The target was the HTH-type transcriptional repressor NsrR from Pseudomonadota.

Target sequence: MQLTQQTDYALRILMYAAAHPERLVNITEIAELYGISRSHLTKIVANLASSQYLESIRGNKGGIRLNKPASEINIGEIIRRFEPLAIVDCMSKTRSCVITPNCKLKHVFFEATDAFLKTFDQYTLADMLNPTLIRQLNP

Starting binder sequence: HKRRRFRFNVRSEEDREAYEAIEEYFGDNEELAMFLWFLWIYAFEDVEEYAEFVEKVADMSEDDAYAEVERAFDEADASS

Computed backbone of the complex, before any changes:
């Protein structure tokens, strides 16, 4: 099972911004660090900013920063925002299950999805940072 | 599930002018419009200069427009 690229990069952007709390972070430096095109990165930044996780600061020296403390950013909340977690077709809001009345299996998949999300609910963005990681993201 | 949509945060008259320049030529191309909006946000100070840039890239193919926006980011970064 893999998270989508969009979710992966959203988490990476947030972790990078959290590792630089005292300055604005240039989107180019993030793009170069992770090997992401700027066009893809700006799409993800737009979503994070519209959801109040990031603040974009205009101008030639502009950049991004966290819009709230890293300790207030829940990882499970980020996963839910970016990840389409319909594991099978019958969990999709846009698809019906041909055997829905008989679907103990659908119930088990919902339970598994819920357990997956509840694991991430226990962690904040701040919990993902440690001194070693902070040094690696602050060359 | 619902598609993520770009939301322009227009806070000033200059922001409105930049938004209108994008919408004139790129209203049908959400991804490129969003990339151009962030170019305004991070790389331009003068909205008239920005509007001229948007008009220039409007005559380009989509691939060339993306490359030109990338070049403009590079120029802004080099001057900082």
């Amino acid at each position: 099972m893999q998270l989508t690229q969009q979710t992966d990069y959203a988490l990476r952007i947030l972790m990078y911004a959290a590792a630089h709390p005292e300055r604005l972070v240039n989107i180019t430096e993030i793009a170069e660090l992770y090997g992401i095109s700027r066009s893809h990165l700006t799409k993800i930044v737009a979503n994070l900013a519209s959801s109040q996780y990031l603040e974009s600061i205009r101008g030639n020296k502009g950049g991004i920063r966290l819009n709230k403390p890293a300790s207030e950013i829940n990882i499970g909340e980020i996963i839910r925002r970016f990840e389409p977690l319909a594991i099978v077709d019958c969990m999709s809001k846009t698809r019906s299950c041909v055997i829905t009345p008989n679907c103990k299996l659908k119930h088990v998949f919902f339970e598994a999805t819920d357990a997956f999300l509840k694991t991430f609910d226990q962690y904040t963005l701040a919990d993902m940072l440690n001194p070693t990681l902070i040094r690696q993201l602050n060359p | 599930h619902k598609r993520r949509r770009f939301r322009f945060n227009v806070r000033s008259e200059e922001d409105r002018e930049a938004y209108e320049a994008i919408e004139e030529y790129f209203g049908d191309n959400e991804e490129l419009a969003m990339f151009l909006w962030f170019l305004w946000i991070y790389a331009f100070e003068d909205v008239e200069e920005y509007a001229e840039f948007v008009e220039k890239v409007a005559d380009m193919s989509e691939d060339d427009a993306y490359a030109e926006v990338e070049r403009a980011f590079d120029e802004a970064d080099a001057s900082s």

All structures and effects on binding described here were predicted by computation, and none was measured in an experiment.

The first round put threonine in place of Tyr66 and glutamine in place of Glu70, both in helix 4 of the binder, and was disfavored by the calculation. The substitutions removed an aromatic ring and a negative charge. Neither the starting design nor the variant could be placed reliably on the target, so contacts offered no explanation. The starting design remained the current lead.

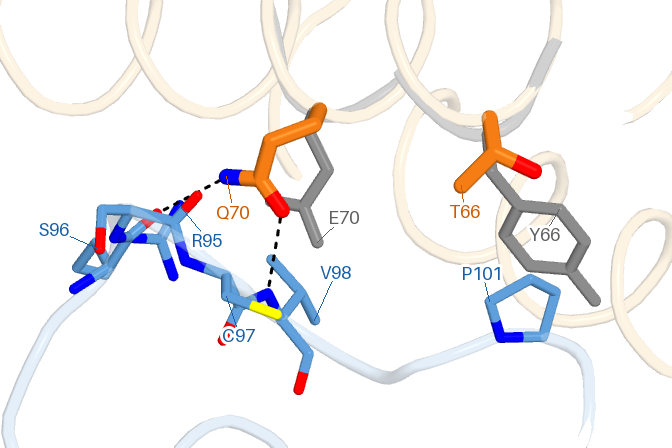
Binder Thr66 and Gln70 (orange) and the old side chains (gray) are shown with target Arg95, Ser96, Cys97, Val98 and Pro101 (blue), the old binder overlaid on the new pose. The close-ups each come from a single predicted structure, whose polar contacts are dashed; the description keeps to bonds found in a majority of the models.

In round 2, tryptophan in place of Phe73, also in binder helix 4, was predicted to stabilize the complex. The binder now had a well-defined position, with Trp73 lying against target Ile27, Arg38 and Thr42 and forming a hydrogen bond to target Thr28. Tryptophan offers a broader ring system than phenylalanine and adds an NH donor, which probably suited this partly nonpolar, partly polar patch. This variant became the current lead.

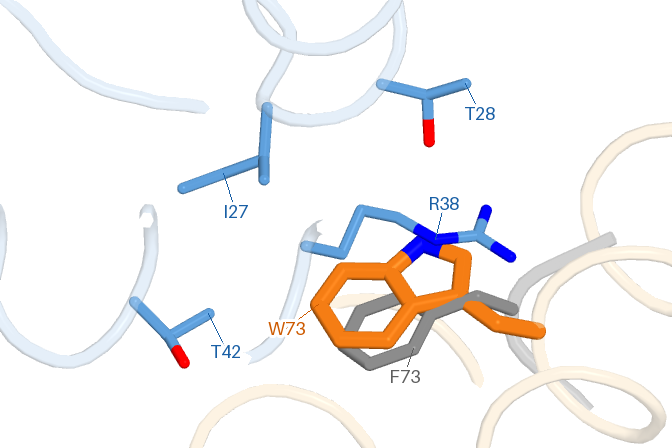
Tryptophan in place of binder Phe73 is shown with target Ile27, Thr28, Arg38 and Thr42.

Round 3 combined arginine in place of Met34 in binder helix 2 with leucine in place of Asp74 in helix 4, and was predicted to be very harmful. Met34 had rested against target Lys43 and Ala46, while Asp74 had formed a salt bridge with target Arg38. The variant had no dependable binding geometry. Repulsion from the lysine and loss of the salt bridge were both plausible causes.

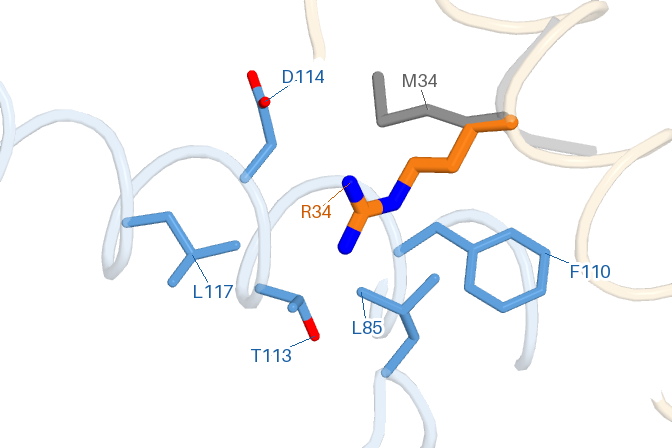
Arginine in place of binder Met34 is shown with target Leu85, Phe110, Thr113, Asp114 and Leu117, the old binder overlaid on the new pose.

Tryptophan in place of Arg11, in a binder loop, and aspartate in place of Tyr66, in helix 4, were together predicted to destabilize the complex in round 4. Arg11 had paired with target Glu55, and Tyr66 had leaned on target Ser39. The binder's placement became uncertain, perhaps because tryptophan could not supply the charge or aspartate the packing surface. Neither substitution was kept.

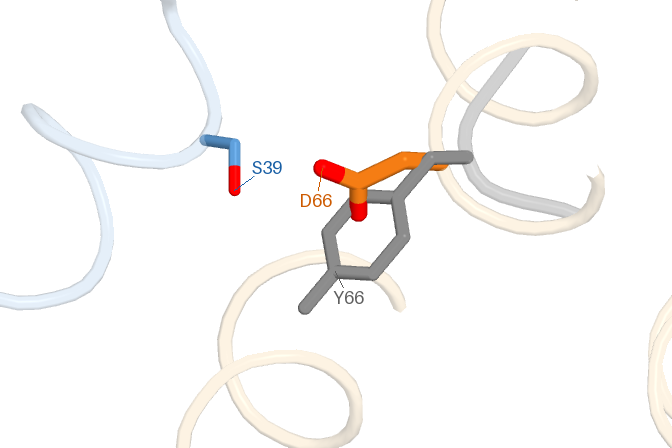
Aspartate in place of binder Tyr66 is shown with target Ser39.

Round 5 tested aspartate in place of Trp40 in binder helix 2, which the calculation strongly disfavored. Trp40 had contacted target Arg58 through packing and a backbone hydrogen bond, and without it no clear docking arrangement emerged. Although aspartate can pair with arginine, the result suggested that a broad ring served better here, either against the target or in supporting the binder's fold.

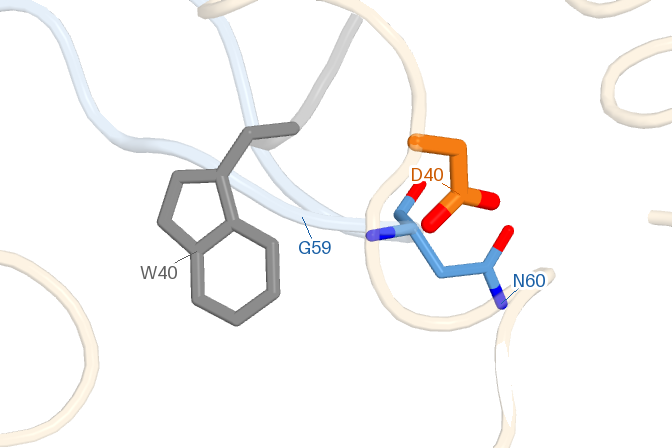
Aspartate in place of binder Trp40 is shown with target Gly59 and Asn60, the old binder overlaid on the new pose.

In round 6, histidine in place of Arg11 and isoleucine in place of Phe44, both in binder loops, were predicted to be harmless but of no clear benefit. His11 lost the salt bridge to target Glu55 and found no lasting partner. Ile44 kept the backbone hydrogen bond to target Arg58, an interaction that need not depend on the side chain. Elsewhere, binder Tyr42 gained a hydrogen bond to target Ser56 and binder Glu45 a backbone hydrogen bond to target Arg58, while binder Trp73 lost its bond to target Thr28. Gains and losses may have offset each other, and the current lead was retained.

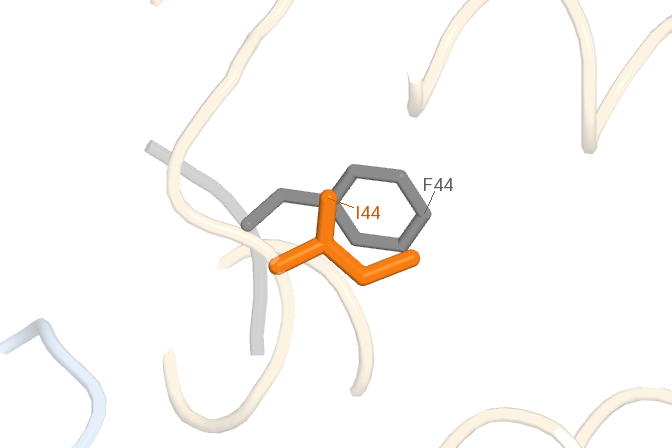
Isoleucine in place of binder Phe44 is shown, with no target residue near enough to be drawn.

Tyrosine in place of Asp74 in binder helix 4, the only substitution of round 7, was predicted to destabilize the complex severely. A bulky neutral ring replaced the carboxylate that had paired with target Arg38, and the binder no longer settled in a definite position. The lost charge pairing was a likely cause, although crowding could have contributed.

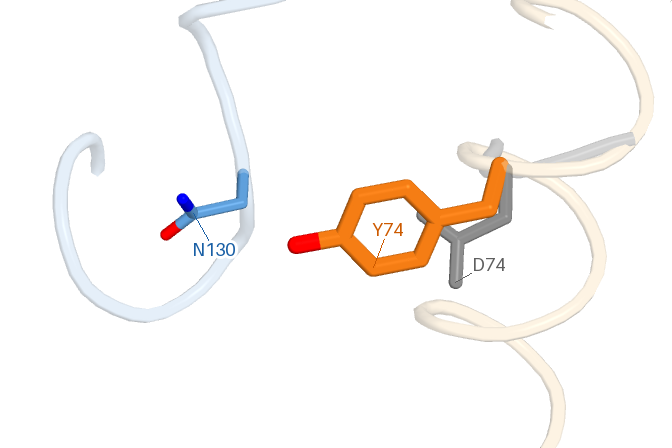
Tyrosine in place of binder Asp74 is shown with target Asn130, the old binder overlaid on the new pose.

Round 8 introduced serine in place of Phe6, in a binder loop, and alanine in place of Trp73, a pair strongly disfavored by the calculation. Phe6 had made no persistent contact with the target, whereas Trp73 had engaged target Ile27, Thr28, Arg38 and Thr42. No reliable complex was obtained. A methyl group could hardly cover the same patch, making position 73 the likelier cause, though its effect was not isolated.

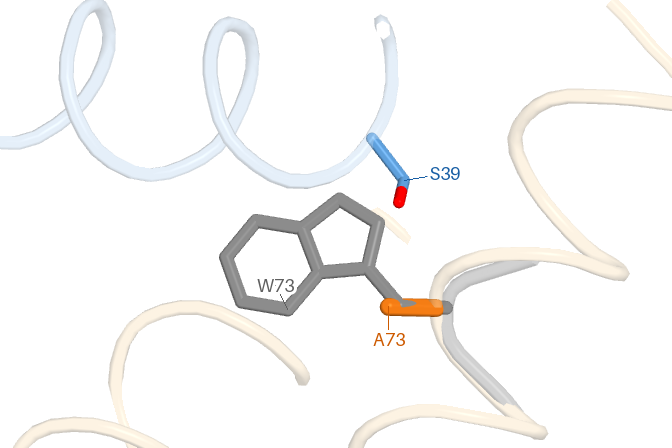
Alanine in place of binder Trp73 is shown with target Ser39, the old binder overlaid on the new pose.

Serine in place of Phe35 in binder helix 2, together with glutamine in place of Glu70, was predicted to be very harmful in round 9. Phe35 had lain against target Arg38 and Ser39, and Glu70 had held the same arginine through a salt bridge and a backbone hydrogen bond. Withdrawing both nonpolar surface and negative charge from around this arginine may explain why the binding mode became unclear.

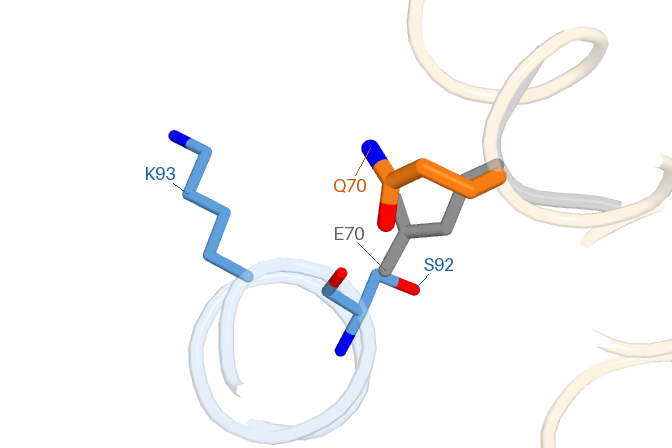
Glutamine in place of binder Glu70 is shown with target Ser92 and Lys93, the old binder overlaid on the new pose.

For round 10, the binder carried leucine in place of Tyr42 in helix 2 and asparagine in place of Asp74, and the calculation strongly disfavored it. Tyr42 had only grazed target Gly59 and Asn60, while Asp74 had paired with target Arg38. The variant could not be positioned with confidence. Because asparagine is a neutral near-copy of aspartate, the result was consistent with a need for charge at position 74, but a role for the tyrosine could not be excluded.

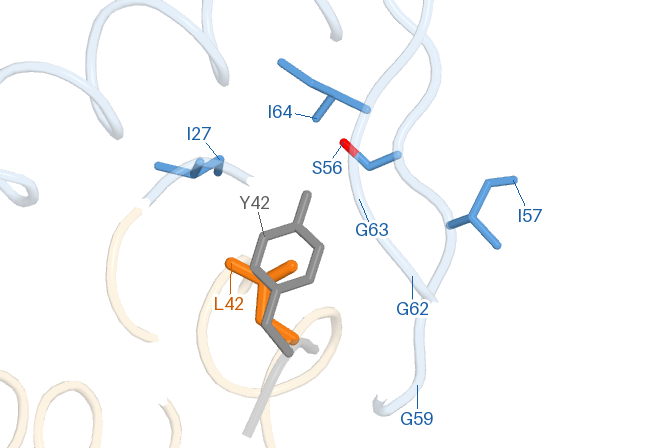
Leucine in place of binder Tyr42 is shown with target residues including Ile27, Ser56, Ile57, Gly59 and Ile64.

Round 11 put glutamine in place of Asp74 and serine in place of Asp77, and was predicted to destabilize the complex greatly. These aspartates, about a turn apart on binder helix 4, had both formed salt bridges with target Arg38, and Asp77 had also touched and hydrogen-bonded to target Thr28. The variant lacked a well-defined interface, suggesting that neutral polar groups could not stand in for the pair of acids.

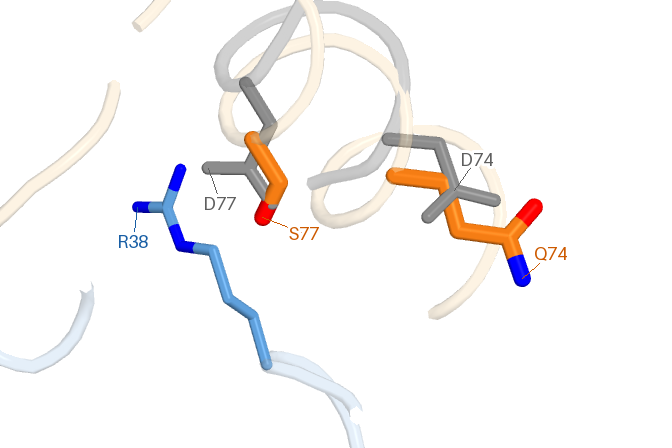
Glutamine and serine in place of binder Asp74 and Asp77 are shown with target Arg38, the old binder overlaid on the new pose.

In round 12, serine in place of Ile41 in binder helix 2 was predicted to be very harmful. Ile41 had packed against target Arg58 and shared a main-chain hydrogen bond with target Gly59, but the variant had no trustworthy placement. Serine retains the same backbone groups, so the branched nonpolar side chain probably mattered, perhaps by holding that backbone against the target loop.

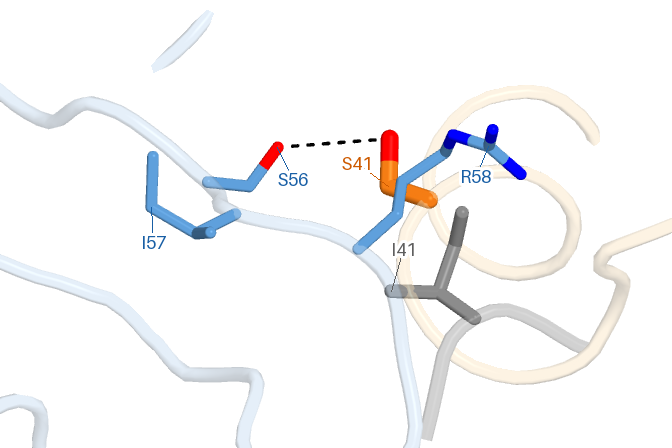
Serine in place of binder Ile41 is shown with target Ser56, Ile57 and Arg58.

Glutamate in place of binder Met34 and phenylalanine in place of binder Trp73 were strongly disfavored by the calculation in round 13. Met34 had contacted target Lys43 and Ala46, and Trp73 had covered target Ile27, Arg38 and Thr42 while bonding to Thr28. As with the starting design, which also had phenylalanine here, the docking was uncertain. Any attraction between the glutamate and the target lysine apparently failed to compensate for the smaller ring.

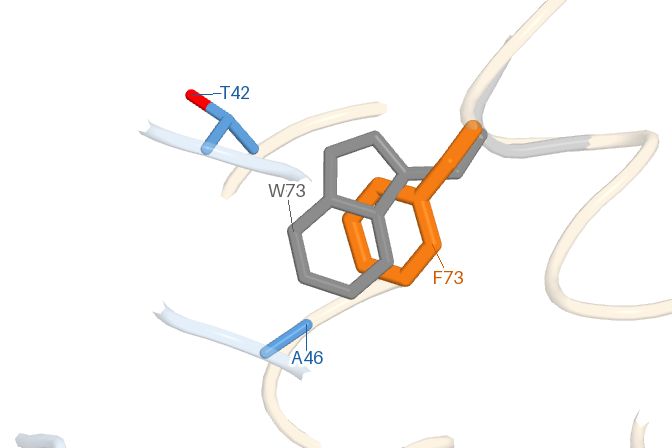
Phenylalanine in place of binder Trp73 is shown with target Thr42 and Ala46, the old binder overlaid on the new pose.

Round 14 tested alanine in place of binder Glu70 alone, and it was predicted to destabilize the complex sharply. Where Glu70 had made a salt bridge and a backbone hydrogen bond with target Arg38, no contacts could now be assigned reliably. Alanine is well suited to helices, so the missing acidic side chain seemed a better explanation than damage to helix 4.

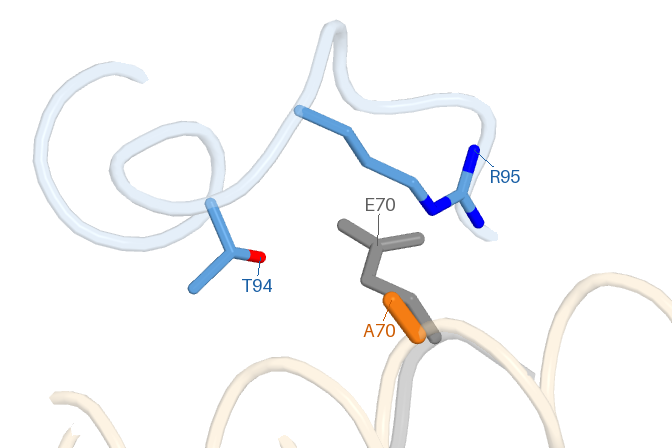
Alanine in place of binder Glu70 is shown with target Thr94 and Arg95, the old binder overlaid on the new pose.

Glutamine in place of binder Glu70, tried by itself in round 15, was predicted to be very harmful as well. Glutamine preserves the length of glutamate and can form hydrogen bonds, but it could not form the salt bridge to target Arg38, and the binder again lacked a settled position. This pointed to the charge itself as the important feature. It also left the effect of serine at binder position 35 in round 9 unresolved.

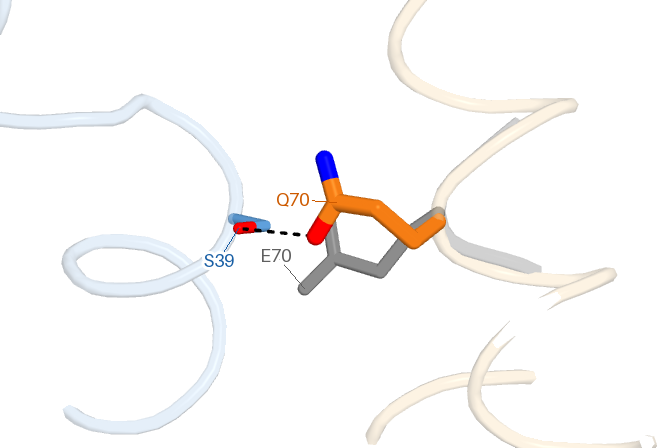
Glutamine in place of binder Glu70 is shown with target Ser39, the old binder overlaid on the new pose.

Round 16 paired histidine in place of Trp73 with valine in place of Asp77 on binder helix 4, and was heavily disfavored by the calculation. Both original residues had hydrogen-bonded to target Thr28 and contacted target Arg38. Histidine keeps a ring NH but offers less surface, and valine's side chain supplies neither charge nor hydrogen bonds, so either could have left the interface ill-defined. The design from round 2 remained the current lead.

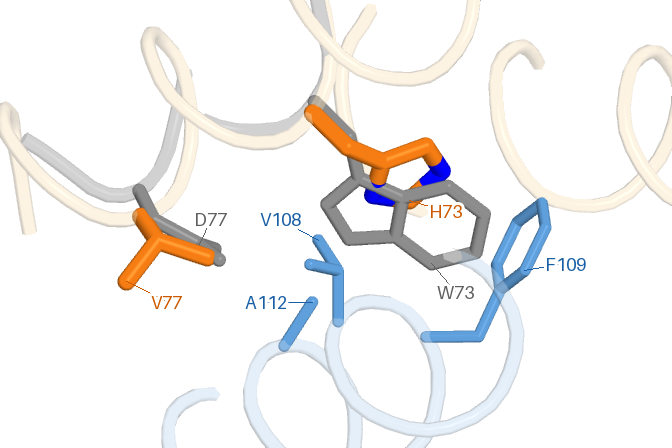
Histidine and valine in place of binder Trp73 and Asp77 are shown with target Val108, Phe109 and Ala112, the old binder overlaid on the new pose.

In round 17, alanine in place of Met34 in binder helix 2 and asparagine in place of Ser80 at the binder's C terminus were predicted to stabilize the complex greatly. Ala34 sat against target Thr42 and Lys43, where methionine had touched Lys43 and Ala46. Ser80 had simply rested on target Asn60, whereas Asn80 kept that contact and hydrogen-bonded to both its side chain and its backbone. Binder Glu30 also gained packing with target Lys43, and binder Glu31 gained packing and a hydrogen bond with target Ser39. The small alanine may have let helix 2 approach more closely while the amide secured the chain end, but their contributions were not separated. Both were carried into the current lead.

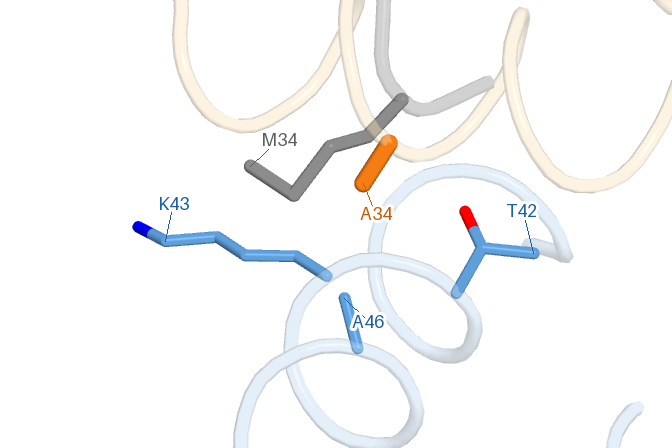
Alanine in place of binder Met34 is shown with target Thr42, Lys43 and Ala46.

Tyrosine in place of binder Asn80 was predicted to be harmful in round 18. The hydrogen bonds and packing with target Asn60 disappeared, and the tyrosine made no lasting target contact. New packing of binder Phe6 against target Ala46 and of binder Asp77 against target Thr28 evidently did not make up the loss. A compact amide seemed to suit this polar loop better than a large ring, and Asn80 was kept.

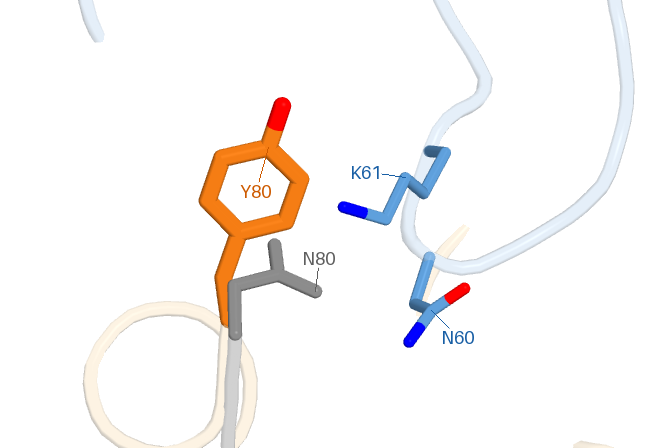
Tyrosine in place of binder Asn80 is shown with target Asn60 and Lys61.

The best design overall came from round 17 and was strongly favored over the starting design by the calculation. It carried alanine in place of Met34, tryptophan in place of Phe73 and asparagine in place of Ser80.

Final binder sequence: HKRRRFRFNVRSEEDREAYEAIEEYFGDNEELAAFLWFLWIYAFEDVEEYAEFVEKVADMSEDDAYAEVERAWDEADASN

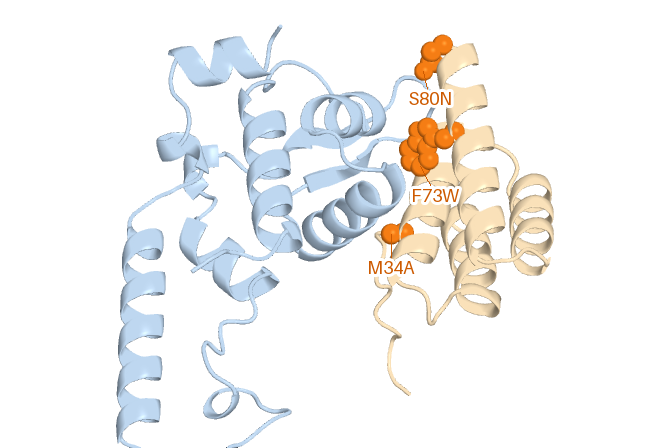
The whole final complex is shown with the target in pale blue, the binder in pale orange and the substituted side chains as orange spheres.

Taken together, the predictions favored a binder that surrounded target Arg38 with acidic and aromatic side chains. On binder helix 4, this meant glutamate at position 70, aspartate at 74 and tryptophan at 73, whose ring also reached target Ile27, Thr28 and Thr42. Binder Asp77 and Phe35 joined this cluster, although neither was varied alone. At target Arg58 and Gly59, the predictions favored large hydrophobic side chains, namely binder Trp40 and Ile41. In the final model, binder Phe38, which was never varied, covered target Ile27, Thr42, Val45 and Ala46, and binder Tyr42 shared a main-chain hydrogen bond with target Asn60.

A small residue at binder position 34, facing target Thr42 and Lys43, was favored in combination with an amide at position 80, facing target Asn60. Binder loop positions 11 and 44 tolerated histidine and isoleucine together. The predictions argued against removing the negative charge at binder positions 70 or 74, shrinking the ring at 73, putting small polar or acidic residues at 40 or 41, and placing a bulky aromatic residue at 80.